# Reading a minibinder interface on kinesin light chain

A tyrosine stands on one of the target's helices, offering both an aromatic face to pack against and a hydroxyl for hydrogen bonding. The target is a kinesin light chain from Prymnesiophyceae, possibly just one domain of it, and the binder is a two-helix protein of 64 residues. All structures and binding outcomes here are computed predictions, not laboratory measurements.

Target: QLLQDKGDLTRAEALLGEALQGCRETLGDRDPKTLTSINNLSALLYAKGDLDGAEPLLREVVAGFRDTLGDGHPSTLSFIYGLASLLQEQGKLGEAIPLFREELEGCAARYGEEHKET

Starting binder: MSEEEKERILEAVRRRWEEFFRDQMSQLGKYIKSPSALRRLAEVFKRVFEKRIEIAEALLEEEQ

Predicted complex (target, then binder):
């Protein structure tokens, strides 16, 4: 079972890498589909424990969404949390805490402005 | 900040993460076929979510 799961994850990683390369070539590095593809690979690597492999990918995702959607956009904030979580797992709390604060402050600002429906 | 406002912010944080988590697992499910592998990944991400709530609570406490 564990060997089958490891083999499935290895194959999935290869497929995600191929999908990412295709997105980069056809859509460019900053296209939302390319950034989503980068995140999918980063998330798999994170879950496998390859934090060093995941980090540069997730940094690219965050930078891409900051550039295209802005720092306060819900999608950007979600990926900032993902990067902060990865950094925390690596023991890099000095980098993680400011990012957690940015994400929380962004959610609070948007929620306060939009919360009249509930 | 009032206690009601803090609670609503934490609820919004939980809701956004649940949506983000579901979308992420849906995307990975296109490539990962083993149900047990998907369950193990989900457990990793659930622990990340639980820690986020603790961090959010601690950061909100600092504003007092």
């Amino acid at each position: 079972q564990l060997l089958q799961d490891k083999g499935d994850l290895t194959r999935a990683e290869a497929l995600l890498g191929e999908a990412l390369q295709g997105c980069r070539e056809t859509l460019g590095d900053r296209d939302p589909k390319t950034l989503t593809s980068i995140n999918n690979l980063s998330a798999l690597l994170y879950a496998k424990g390859d934090l060093d492999g995941a980090e540069p990918l997730l940094r690219e995702v965050v930078a891409g969404f900051r550039d295209t959607l802005g720092d306060g956009h819900p999608s950007t904030l979600s990926f900032i949390y993902g990067l902060a979580s990865l950094l925390q797992e690596q023991g890099k709390l000095g980098e993680a805490i400011p990012l957690f604060r940015e994400e929380l402050e962004g959610c609070a600002a948007r929620y306060g402005e939009e919360h009249k429906e509930t | 900040m009032s206690e009601e406002e803090k609670e609503r912010i934490l609820e919004a944080v939980r809701r956004r993460w649940e949506e983000f988590f579901r979308d992420q697992m849906s995307q990975l499910g296109k490539y990962i076929k083993s149900p047990s592998a998907l369950r193990r990944l989900a457990e990793v991400f659930k622990r990340v979510f639980e820690k986020r709530i603790e961090i959010a609570e601690a950061l909100l406490e600092e504003e007092q």

That tyrosine is the target's Y81, and both binder helices touch it. Each step makes one or more replacements in the current lead, the best binder so far.

## 1. V48I

The binder's V48, in helix 2, packs against the target's Y46 and Y81 and hydrogen-bonds to Y81 through its backbone. With isoleucine, predicted binding is unchanged. The same contacts persist, so the extra carbon apparently adds little. Valine stays.

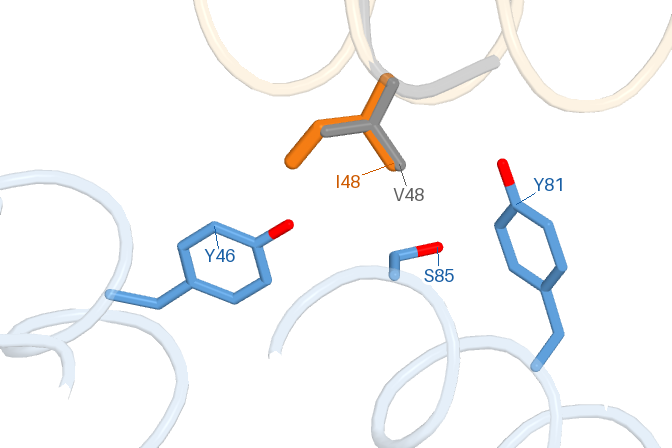
V48I beside the target's Y46, Y81 and S85, with the old side chain gray, the new one orange and target residues blue. Only one of the repeated predictions is pictured each time, with dashes for its possible hydrogen bonds; the text goes by what most predictions agree on, which may be fewer bonds.

## 2. R52S

The binder's R52, in helix 2, lies against the target's Y81 and forms a salt bridge with E103. Predicted binding is greatly improved by serine, and this becomes the current lead.

S52 hydrogen-bonds to the target's Y81 and Q88 and packs on Y81 and F100, while the binder's R16 and W17 now engage E103. A small polar residue probably fits between these rings better than a long arginine.

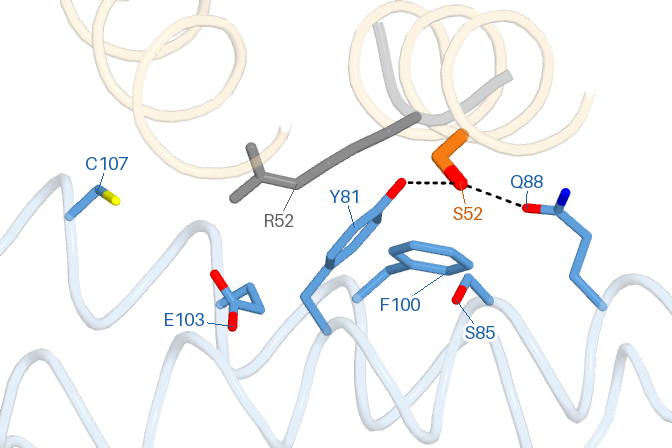
R52S among the target's Y81, Q88, F100 and E103.

## 3. W17K/G29A/K33R

The binder's W17, in helix 1, packs on the target's Y81, F100 and E103 and hydrogen-bonds to E103. G29 has no lasting contact, and loop residue K33 bonds to the target's D8 through its backbone. The combination is predicted to be harmful and is dropped.

K17 touches Y81 and pairs with E103 but loses F100. A29 makes no contact, and R33 keeps its backbone bond but approaches the target's like-charged R11. Lost packing or repulsion could each contribute.

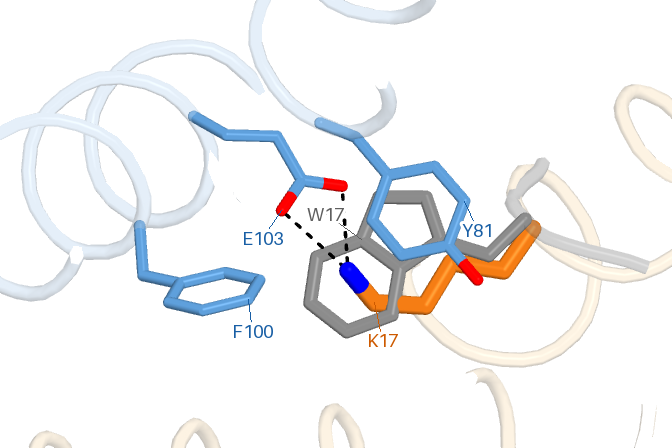
W17K with the target's Y81, F100 and E103.

## 4. Q24L/I32H/I55S

The binder's Q24 hydrogen-bonds to the target's N39, I32 in the loop rests on L9 and L44, and I55 in helix 2 on Q88 and F100. Predicted binding is sharply reduced, and the lead stands.

No reliable bound arrangement emerges, so new contacts cannot be read. Making two hydrophobic anchors polar is a plausible cause, though neither is tested alone.

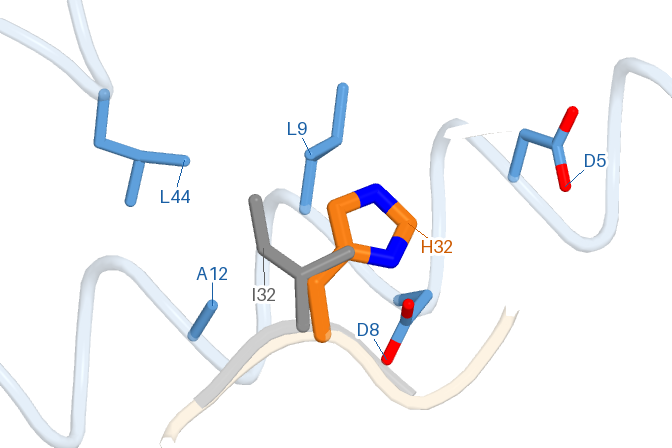
I32H overlaid on the earlier design's pose, near the target's D8, L9 and L44.

## 5. W17M

Here the binder's W17, with its contacts to the target's Y81, F100 and E103, is replaced alone. Methionine is predicted to be harmful, so tryptophan remains. M17 touches only Y81, probably because it offers neither a broad ring nor a good partner for E103.

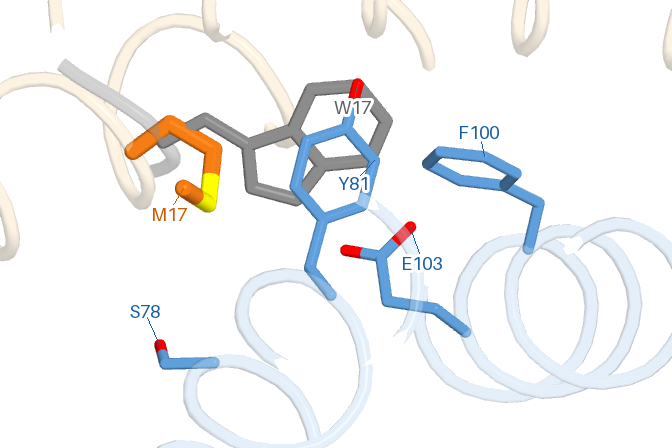
W17M near the target's Y81, F100 and E103.

## 6. Q24F

Phenylalanine replaces the helix 1 glutamine that bonds to the target's N39. Predicted binding is greatly reduced, and the replacement is discarded. F24 packs on the target's A43, while the binder's W17 loses its packing on Y81 and F100. The bulky ring may shift the helix.

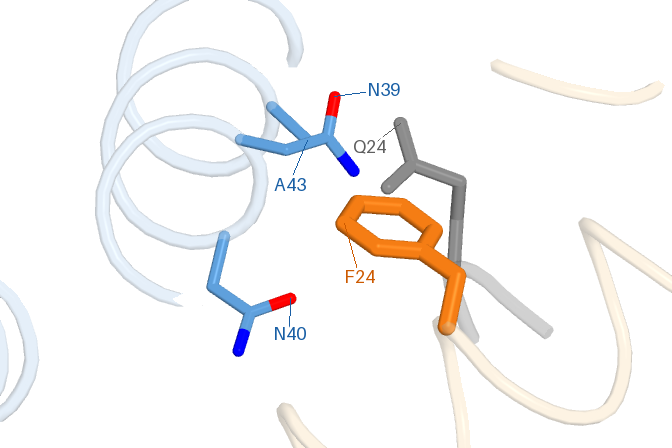
Q24F beside the target's N39, N40 and A43.

## 7. M1T/S36D/L60I

The binder's M1 grazes the target's A108, S36 at the start of helix 2 hydrogen-bonds to D5, and L60 packs on L104. Together the replacements are predicted to be very harmful, and none is kept.

T1 has no stable contact, D36 bonds to the target's Q1 instead, and I60 still meets L104. An aspartate near the acidic D5 is a reasonable suspect, but its effect is not isolated.

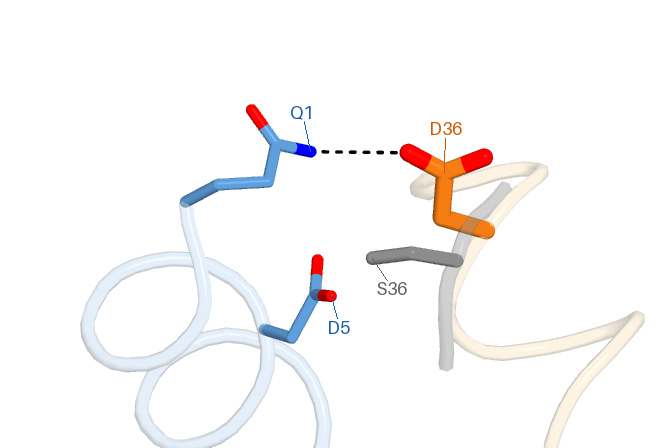
S36D with the target's Q1 and D5.

## 8. L41P

The binder's L41, early in helix 2, rests on the target's A47. Proline is predicted to be harmless, though it does not displace the lead. P41 still touches A47. The binder loses R40's salt bridge to the target's D5 but gains one from R47 to E89, which may compensate.

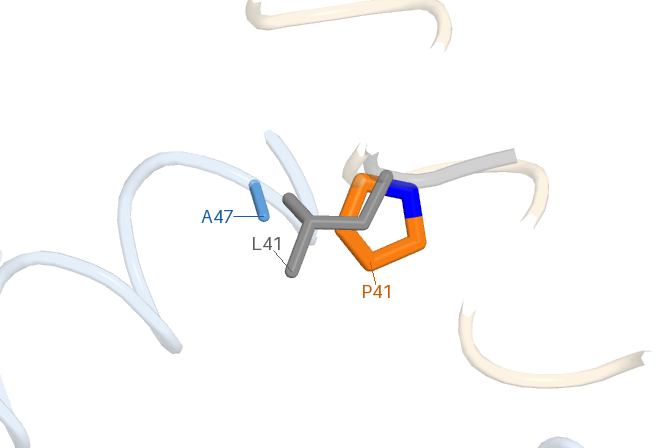
L41P next to the target's A47.

## 9. W17R/E18Q/Q24L

In helix 1, W17 contacts the target's Y81, F100 and E103, E18 has no regular partner, and Q24 bonds to N39. Predicted binding is unchanged, so the lead stays.

R17 packs on Y81 and forms a salt bridge with E103, Q18 remains free, and L24 meets A43. Since leucine is tolerated at 24 in this company, loss of the N39 bond alone is unlikely to explain step 4 or step 6.

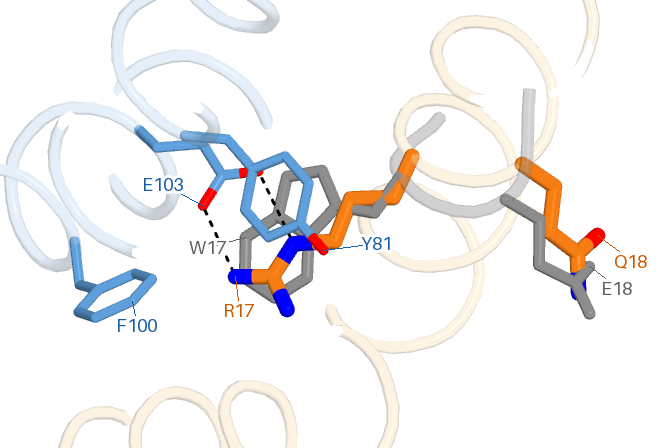
W17R and E18Q, shown with the target's Y81, F100 and E103.

## 10. F20P

The binder's F20, midway along helix 1, covers the target's S78, F79, Y81 and G82. With proline, predicted binding is severely reduced, and F20 is retained. P20 only brushes S78. It gives up a broad packing surface and, lacking a backbone NH, probably disturbs the helix too.

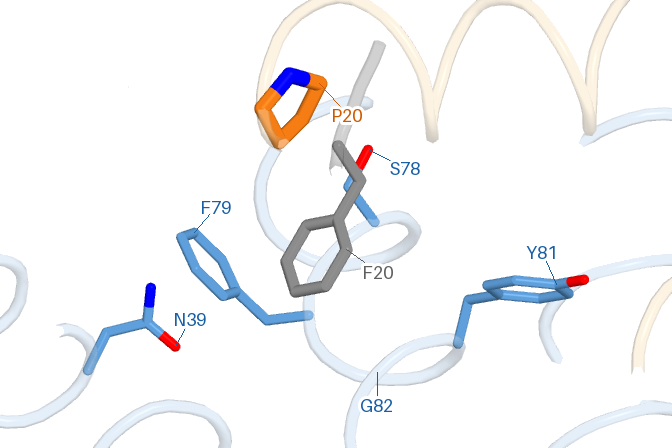
F20P facing the target's S78, F79, Y81 and G82.

## 11. L28F

The binder's L28, late in helix 1, packs on the target's A43 and L44. Phenylalanine is predicted to be harmful and is not adopted. F28 has the same partners, but the binder's R8 and V13 lose contacts farther along the helix, suggesting that the larger ring alters how it sits.

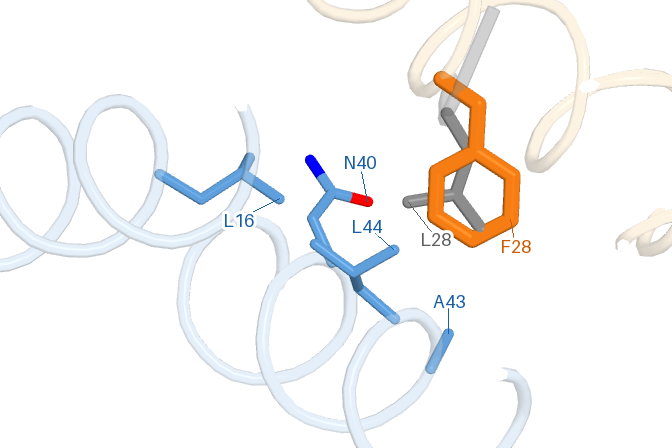
L28F against the target's A43 and L44.

## 12. S52A

The binder's S52 hydrogen-bonds to the target's Y81 and Q88 and packs on Y81 and F100. Removing its hydroxyl leaves predicted binding greatly reduced, so serine stays. A52 keeps the packing without the hydrogen bonds. Small size alone seems insufficient, and polarity probably matters as well.

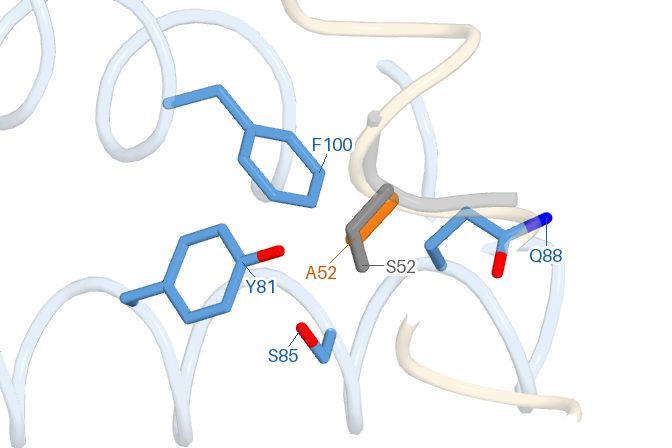
S52A among the target's Y81, S85, Q88 and F100.

## 13. M1F

The binder's terminal M1 makes only glancing contact with the target's A108. Predicted binding is reduced with phenylalanine, and the lead stands. F1 packs on A108, while the binder's distant V48 loses a backbone bond to the target's Q88. These contacts offer no clear explanation.

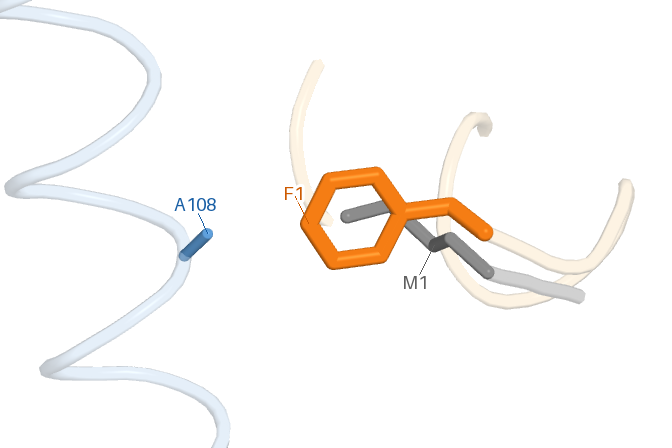
M1F near the target's A108.

## 14. W17F/S36T/A37Y

The binder's W17 contacts the target's Y81, F100 and E103, while S36 bonds to D5 and A37 packs on it. This set is predicted to be harmless, but is not carried forward.

F17 preserves the packing without the hydrogen bond, and T36 lets go of D5. Y37 packs on the target's D5 and L9 and bonds to the backbone of A47. Gains and losses may cancel.

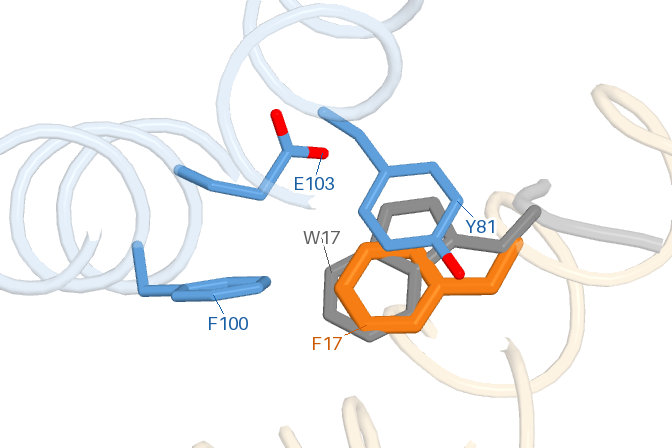
W17F with the target's Y81, F100 and E103.

## 15. R8L

The binder's R8, early in helix 1, packs on and hydrogen-bonds to the target's Y111. Leucine leaves predicted binding unchanged and the lead in place. L8 still packs on Y111, so the hydrogen bond appears dispensable.

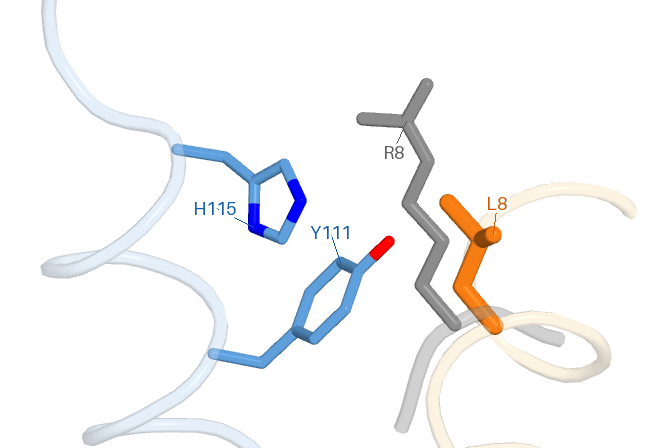
R8L beside the target's Y111 and H115.

## 16. R8E/R16Q/W17R

The binder's R8 engages the target's Y111, R16 forms a salt bridge with E103, and W17 contacts Y81, F100 and E103. Predicted binding is improved, making this the current lead.

E8 packs on Y111, and Q16 only skims the surface around E103. R17 lies on Y81 and takes over the salt bridge. Arginine at 17 brings no gain in step 9, where R16 remains, so having just one arginine near E103 may help, although no replacement can be credited alone.

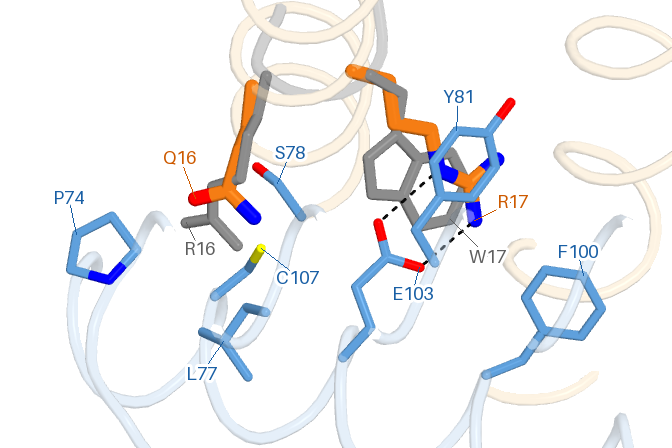
R16Q and W17R near the target's S78, Y81, F100 and E103.

## What this target wants

The best design overall carries R8E/R16Q/W17R/R52S. Its interface is modelled with confidence, and its predicted binding is greatly improved over the start.

Final binder: MSEEEKEEILEAVRRQREEFFRDQMSQLGKYIKSPSALRRLAEVFKRVFEKSIEIAEALLEEEQ

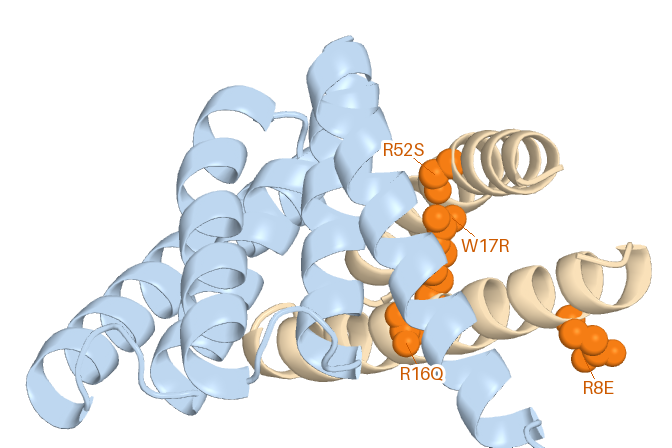
The final complex, with the target pale blue, the binder pale orange and side chains that differ from the start as orange spheres.

Around the target's Y81, the predictions favor phenylalanine at binder position 20 and a small polar side chain at 52. Serine there outperforms arginine and alanine, although its hydrogen bonds do not persist in the final model. Position 17 appears to suit an aromatic ring reaching the target's F100, or arginine paired with E103, the latter doing best alongside E8 and Q16.

Farther out, the models retain hydrophobic packing from binder residues Y31, I32, F45, I55, L59 and L60. The binder's S34, S36 and R40 meet the target's acidic D5, and K51 and E62 pair with the target's E89 and R101. Several of these positions are untested.

The predictions tolerate some variation at binder positions 8, 41 and 48. They disfavor proline at 20, methionine at 17 and phenylalanine at 1, 24 or 28. On evidence from combined replacements only, they also suggest caution with polar residues at 32 and 55 and with negative charge at 36.